Mutations at the interface between a nanobody and a bacterial DUF5675 protein

The target is a bacterial protein containing a DUF5675 domain. The site is formed mostly by loops and mixes acidic side chains with aromatic and aliphatic ones.

Target sequence: MGCRIKLVRTTETAESFISDLYLNGIKIGYALELPWKDNQEFISCIPAGQYTAFIRKAETSKWSHDTIQLHHVPERSAIQIHRGNFPDDTDGCILPGTSKGQNSVGSSRIALDKIMAAAVDAGIIFVEISEQSK

Starting nanobody (VHH): QVQLVESGGGLVQPGGSLRLSCAASRSPIFRFRVGWYRQAPGKERESVASHGKFGRIEYADSVKGRFTISRDNAKNTVYLQMNSLKPEDTAVYYCTTEIVDLGILSWGQGTQVTVSS

Predicted complex (target, then binder):
Amino acid sequence: MGCRIKLVRTTETAESFISDLYLNGIKIGYALELPWKDNQEFISCIPAGQYTAFIRKAETSKWSHDTIQLHHVPERSAIQIHRGNFPDDTDGCILPGTSKGQNSVGSSRIALDKIMAAAVDAGIIFVEISEQSK
Amino acid sequence: QVQLVESGGGLVQPGGSLRLSCAASRSPIFRFRVGWYRQAPGKERESVASHGKFGRIEYADSVKGRFTISRDNAKNTVYLQMNSLKPEDTAVYYCTTEIVDLGILSWGQGTQVTVSS
């Protein structure tokens, strides 16, 4: 029994990349990432593909809440799904939300809470990132 | 690692203005959140202002409307315009670079601002 988190990247601007966000096959909202800048640290979203992940406890990070941390992201470290609404809330991590605006997501805490509820006691966590065809 | 050097501090009368500058070197600042902190004698260091990579600006309540942070990525420089200065603004002011996901990475050595009659 696993937890499957899927981003389908749809809208890229100079400040962000917005995705449709699915949890175990059900759309729960949207995700915000930085635009693609050749996987450069601190300014780029991460490469599309499939990742495994784990729950990172609040005690081991700067965040006041638990997050989902991705394993083995090429050339990147500590890539997480954490709360935030705007591009300036991330340096390459994924910000979930239940709604979207221009270069933003809304209700990030609510969206992350849904993800965490599905991830707790899951045997394995998957994060898949794909791009919509142009 | 970014090296930060502040300038522009000094003695000013209440109601006066100062403009602080922070010259960054060894790495470009465009990839960082930049900010200003201050530490008054006997007090803890506190955030004054921050400027995100994409233009999101935040101020401490005590300085809103009086202080303006700006950045010039091409000149690799951060500024703090301080207007309507009060004695309680007296402190050493520090420039910072920050990665939101990792915290503050670099501090400058500080510049003294003194507001007194």

Numbering is sequential along each chain and follows no antibody scheme. The nanobody's CDR1 lies against the target's Phe42 and Ile43, CDR2 around its Asp88, and CDR3 around its Asp91. All structures and outcomes here are computed predictions of the interface, not measurements. Each trial mutates the current lead, initially the starting nanobody, and is compared with it.

1. Tryptophan goes in place of Arg31 (CDR1), which rests on target Phe42, and alanine in place of Gly55 (CDR2), which grazes target Asp88. Predicted binding is essentially unchanged, and neither is kept. Trp31 adds contact with target Ile43 and Ala55 a backbone hydrogen bond to Asp88, but losses elsewhere, including Asp101's bond to target His82, may offset them.

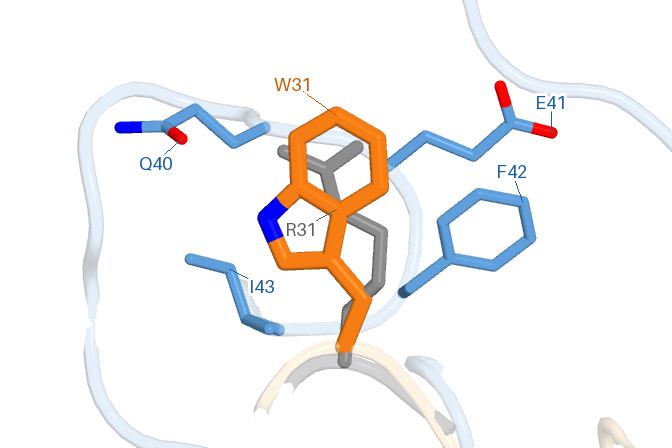
Tryptophan in place of Arg31 near target Phe42 and Ile43, with the old side chain gray, the new orange and target residues blue. In every panel, a dashed line is a polar contact in that particular model; the description keeps to bonds found in a majority of the models.

2. Asparagine is tried in place of Arg33 (CDR1), which hydrogen-bonds to target Asp88's backbone, and tyrosine in place of Phe54 (CDR2), which lies against target Glu15, Leu34, Pro87 and Asp88. The modelled interface improves, making this the current lead. Asn33 hardly reaches Asp88, while Tyr54 adds contact with target Pro35 and a hydrogen bond to target Ile43's backbone. The hydroxyl plausibly anchors the ring, though neither mutation is tested alone.

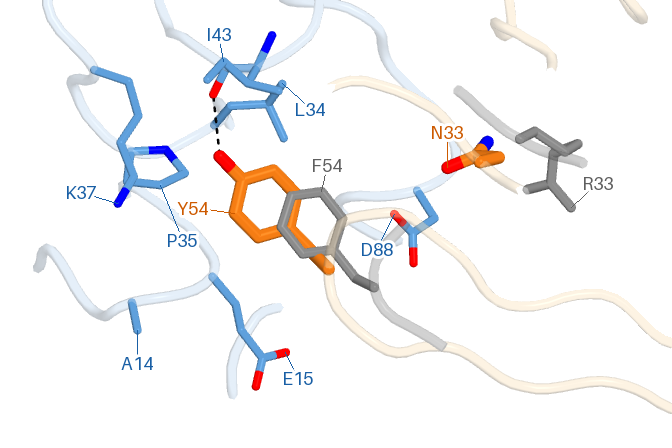
Tyrosine in place of Phe54 and asparagine in place of Arg33, with target Leu34, Pro35, Ile43 and Asp88.

3. Leucine stands in place of Arg31, now touching target Phe42 and Ile43. Predicted binding holds steady, and the lead stays. Leu31 meets target Gln40 and Ile43, suggesting that this position needs no positive charge.

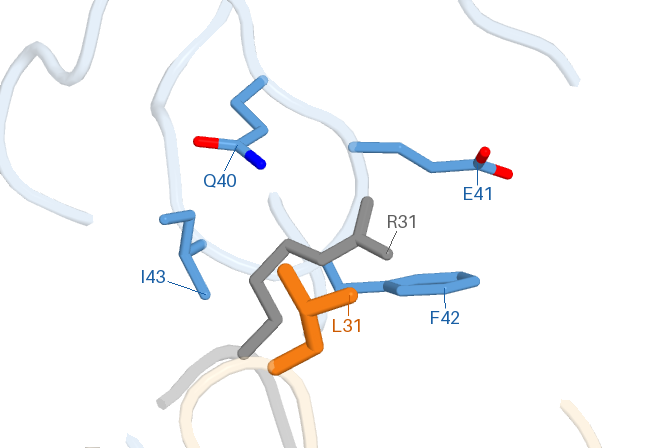
Leucine in place of Arg31, beside target Gln40, Phe42 and Ile43.

4. This trial puts arginine in place of Lys53 (CDR2), salt-bridged to target Asp91, and valine in place of Tyr54, which spans target Glu15, Leu34, Pro35 and Ile43. The modelled interface deteriorates sharply, and both are dropped. Arg53 keeps the salt bridge, but Val54 loses Leu34, Pro35 and the Ile43 bond, making the missing ring the likelier cause.

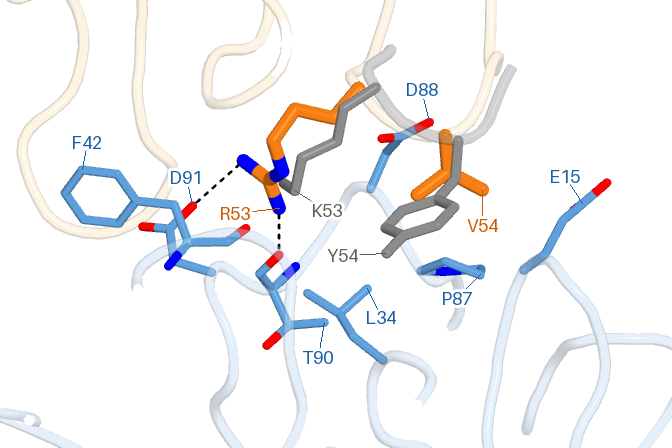
Valine in place of Tyr54 and arginine in place of Lys53, with target Glu15, Leu34 and Asp91.

5. Glutamate in place of Gly55, at the edge of target Asp88, accompanies valine in place of Ile99 (CDR3), which contacts target Phe42. Predicted binding is weaker, so the lead stands. Val99 retains Phe42 and adds target Asp91, but Glu55 approaches target Glu15, and Tyr54 loses its Pro35 and Ile43 contacts. Repulsion between the two acids may disturb the loop.

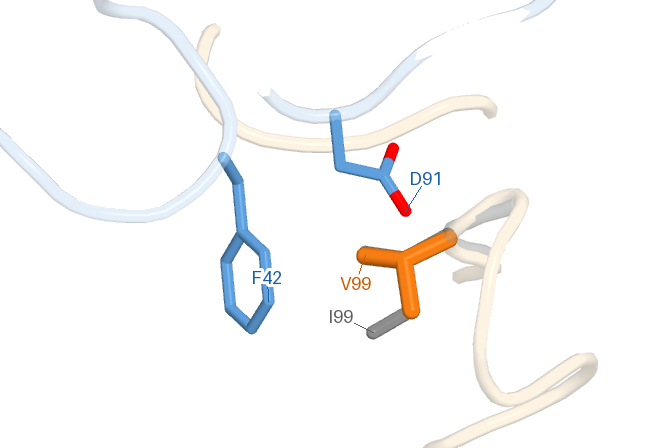
Valine in place of Ile99, near target Phe42 and Asp91.

6. Isoleucine goes in place of Arg56 (CDR2), which lies along target Phe86 and Asp88. Predicted binding is far weaker, and the mutation is discarded. No reliable binding arrangement emerges; a short, branched hydrocarbon is probably a poor substitute for a long cation beside an aspartate.

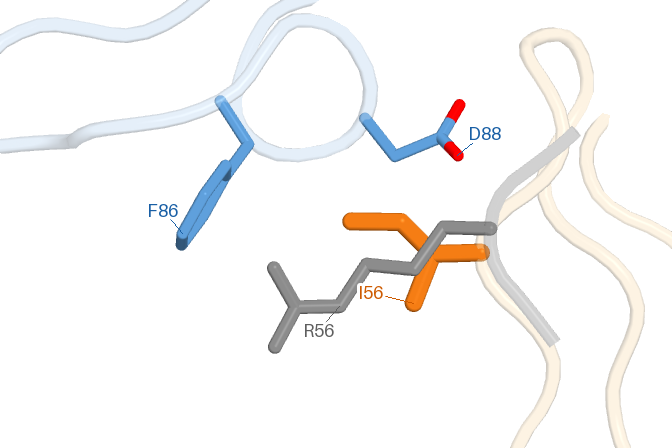
Isoleucine in place of Arg56, with target Phe86 and Asp88.

7. Lysine in place of Arg56, the partner of target Phe86 and Asp88, is paired with valine in place of Ile99, beside target Phe42. The modelled interface deteriorates, and neither is retained. Lys56 forms a salt bridge with target Asp89 but loses Phe86, while Val99 again adds Asp91. Arginine's flat guanidinium may suit the aromatic ring better, although the valine could share the blame.

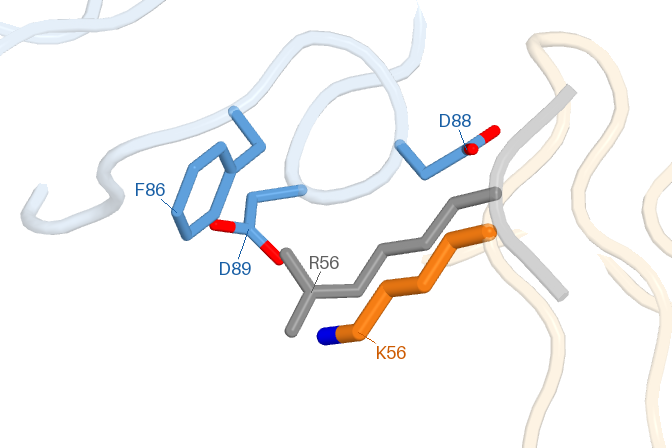
Lysine in place of Arg56, near target Phe86, Asp88 and Asp89.

8. Leucine is tried in place of Gly55, which only brushes target Asp88. The lead stays, as predicted binding is much weaker. Leu55 gains a backbone hydrogen bond to Asp88, so the contacts do not explain the loss. Since alanine appeared tolerable, a larger side chain may strain the loop.

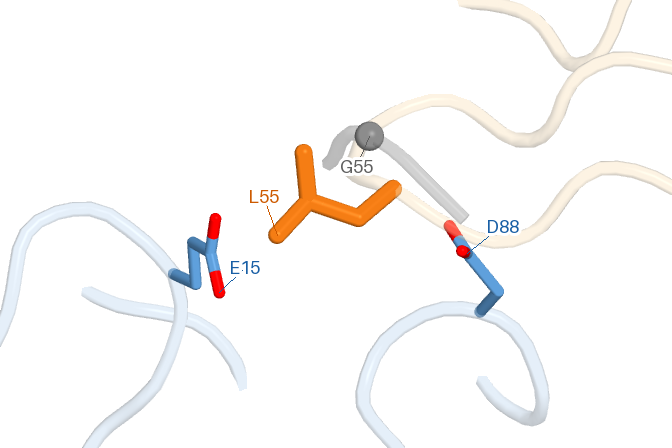
Leucine in place of Gly55, with target Glu15 and Asp88.

9. Lysine goes in place of Leu105 (CDR3), which has no lasting contact with the target. Predicted binding is stronger, and this becomes the current lead. Lys105 makes no lasting contact either. Elsewhere, Asn33 and Lys53 gain hydrogen bonds to the backbones of target Asp88 and Phe42, respectively, while some other contacts lapse. The benefit seems indirect, perhaps through loop shape or attraction to the acidic site.

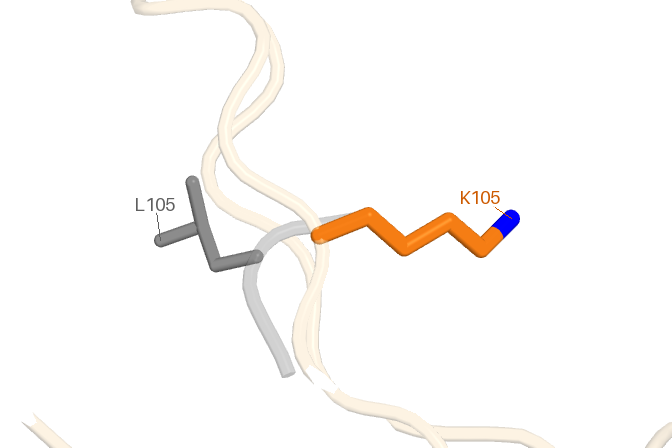
Lysine in place of Leu105, with the old binder laid onto the new pose and no target residue close enough to draw.

10. Leucine in place of Phe30 (CDR1), which rests on target Ile43, comes with glutamate in place of Lys53, which pairs with target Asp91 and bonds to the backbones of target Phe42 and Thr90. The modelled interface deteriorates severely, and both are rejected. The complex has no dependable predicted arrangement. A carboxylate facing Asp91 and backbone carbonyls is the likely problem, though Leu30 may contribute.

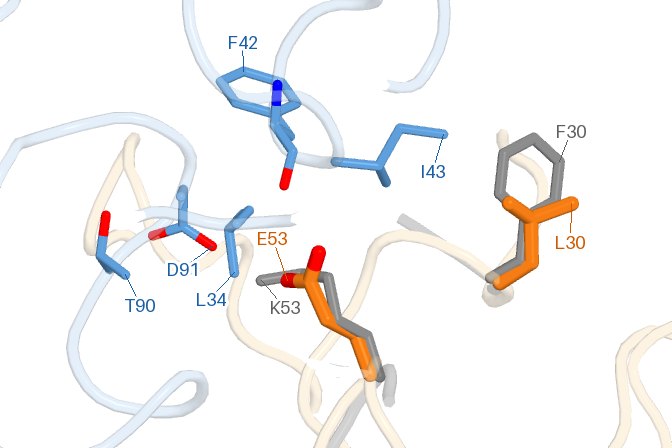
Glutamate in place of Lys53 and leucine in place of Phe30, laid onto the earlier design's pose, with target Phe42, Ile43, Thr90 and Asp91.

11. Lysine stands in place of Ile99, against target Phe42 and Asp91, and glycine in place of Asp101 (CDR3), which hydrogen-bonds to target His82 and the backbone from Asp91 to Cys93. Predicted binding is weaker, leaving the lead as it is. Lys99 keeps only Phe42, and Gly101 only a backbone bond to Asp91. Asp101's network probably outweighs the cost of its charge near Asp91.

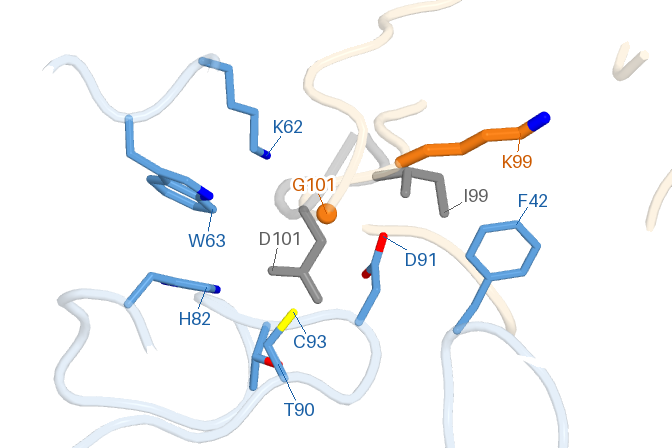
Glycine in place of Asp101 and lysine in place of Ile99, with target Phe42, His82, Asp91 and Cys93.

12. Leucine returns in place of Arg31, now salt-bridged to target Glu41 and touching Phe42 and Ile43, alongside phenylalanine in place of Leu102 (CDR3), which contacts target Phe42. The modelled interface improves, and both enter the current lead. Leu31 keeps only Phe42, whereas Phe102 extends to target Ser77 and Ala78. Leu31 alone was neutral in an earlier lead, so the ring's wider coverage is the probable source of the gain.

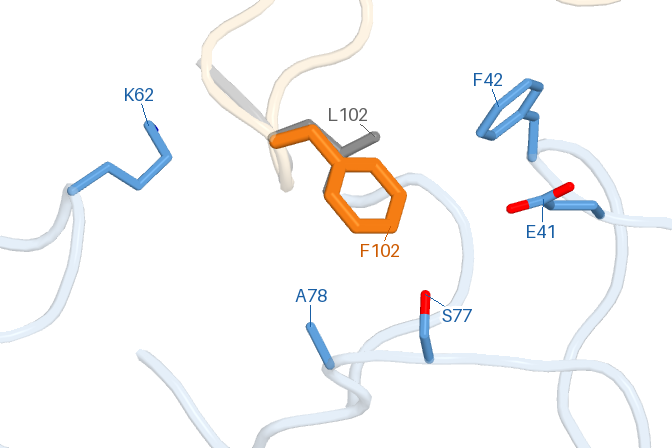
Phenylalanine in place of Leu102, with target Phe42, Ser77 and Ala78.

13. Serine goes in place of Gly52 (CDR2), which skims target Asp88. Predicted binding is far weaker, and the glycine stays. Ser52 makes equally little contact, so the cause is unclear; the loop may need glycine's small size or backbone freedom.

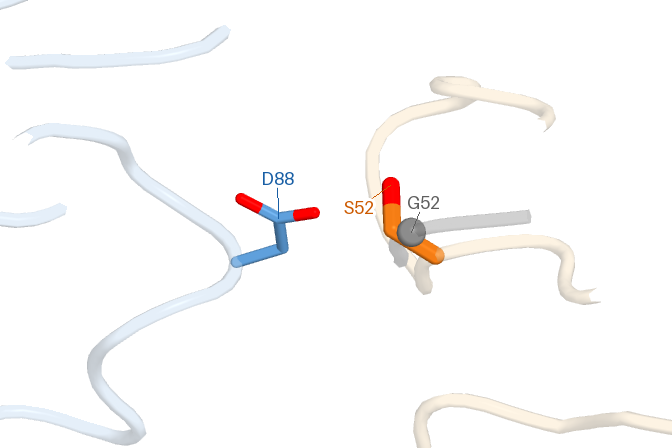
Serine in place of Gly52, near target Asp88.

14. Serine in place of Gly52, near target Asp88, is combined with phenylalanine in place of Tyr54, which touches target Glu15, Leu34, Pro35 and Lys37 and bonds to Ile43. The modelled interface deteriorates greatly, and neither is kept. Ser52 now hydrogen-bonds to Asp88, but Phe54 retains only Leu34, and Arg56 loses its packing against target Phe86 and Asp88. Serine alone was already very costly, so the hydroxyl's contribution remains uncertain.

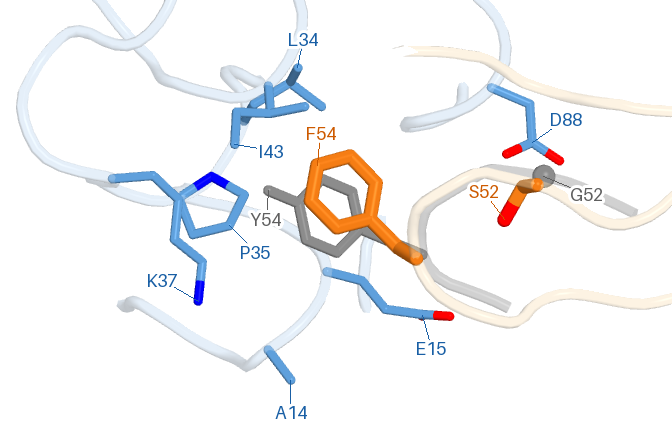
Phenylalanine in place of Tyr54 and serine in place of Gly52, with target Leu34, Pro35, Ile43 and Asp88.

15. Histidine is tried in place of Arg56, which rests on target Phe86 and salt-bridges Asp88, and tyrosine in place of Phe102, against target Phe42, Ser77 and Ala78. Predicted binding is weaker, and both are dropped. His56 loses Phe86 and the salt bridge, while Tyr102 trades Ser77 and Ala78 for a hydrogen bond to target Glu41. Either change could be responsible.

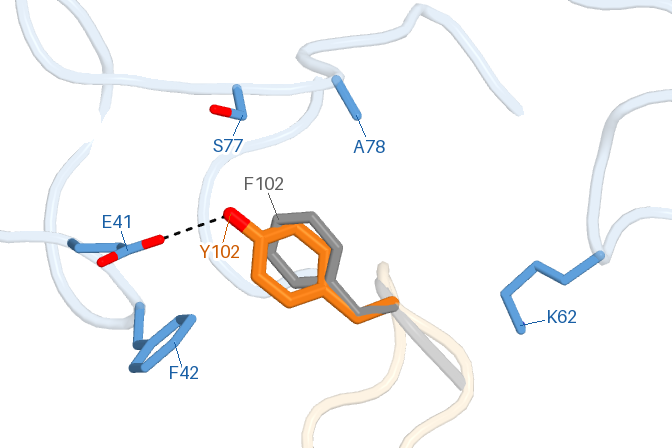
Tyrosine in place of Phe102, with target Glu41, Phe42, Ser77 and Ala78.

The best design comes from trial 12 and carries Leu31, Asn33, Tyr54, Phe102 and Lys105. Its predicted binding is far stronger than that of the starting nanobody, and its interface is modelled with confidence.

Final nanobody: QVQLVESGGGLVQPGGSLRLSCAASRSPIFLFNVGWYRQAPGKERESVASHGKYGRIEYADSVKGRFTISRDNAKNTVYLQMNSLKPEDTAVYYCTTEIVDFGIKSWGQGTQVTVSS

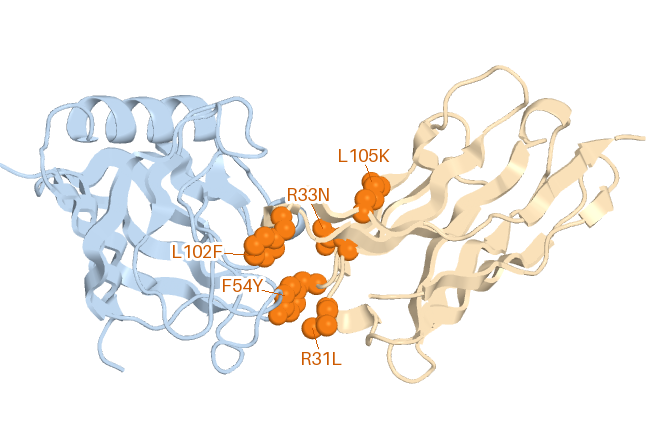
The final complex, with the target pale blue, the binder pale orange and side chains that differ from the start as orange spheres.

For this target, the predictions favor a binder that covers the target's Phe42 and Ile43 with nonpolar side chains and meets its acidic stretch from Asp88 to Asp91 with well-placed polar ones. In CDR2, that means a cation at 53 facing target Asp91, tyrosine at 54 reaching Leu34, Pro35 and the Ile43 backbone, and arginine at 56 against Phe86 and Asp88. In CDR3, it means aspartate at 101 bonding to target His82 and the nearby backbone, phenylalanine at 102 spanning Phe42, Ser77 and Ala78, and lysine at 105, outside direct contact. Binder position 31 appears permissive. The predictions disfavor serine at 52, bulk at 55 and isoleucine at 56 and, on the less certain evidence of paired mutations, acids at 53 or 55 and loss of the ring at 54.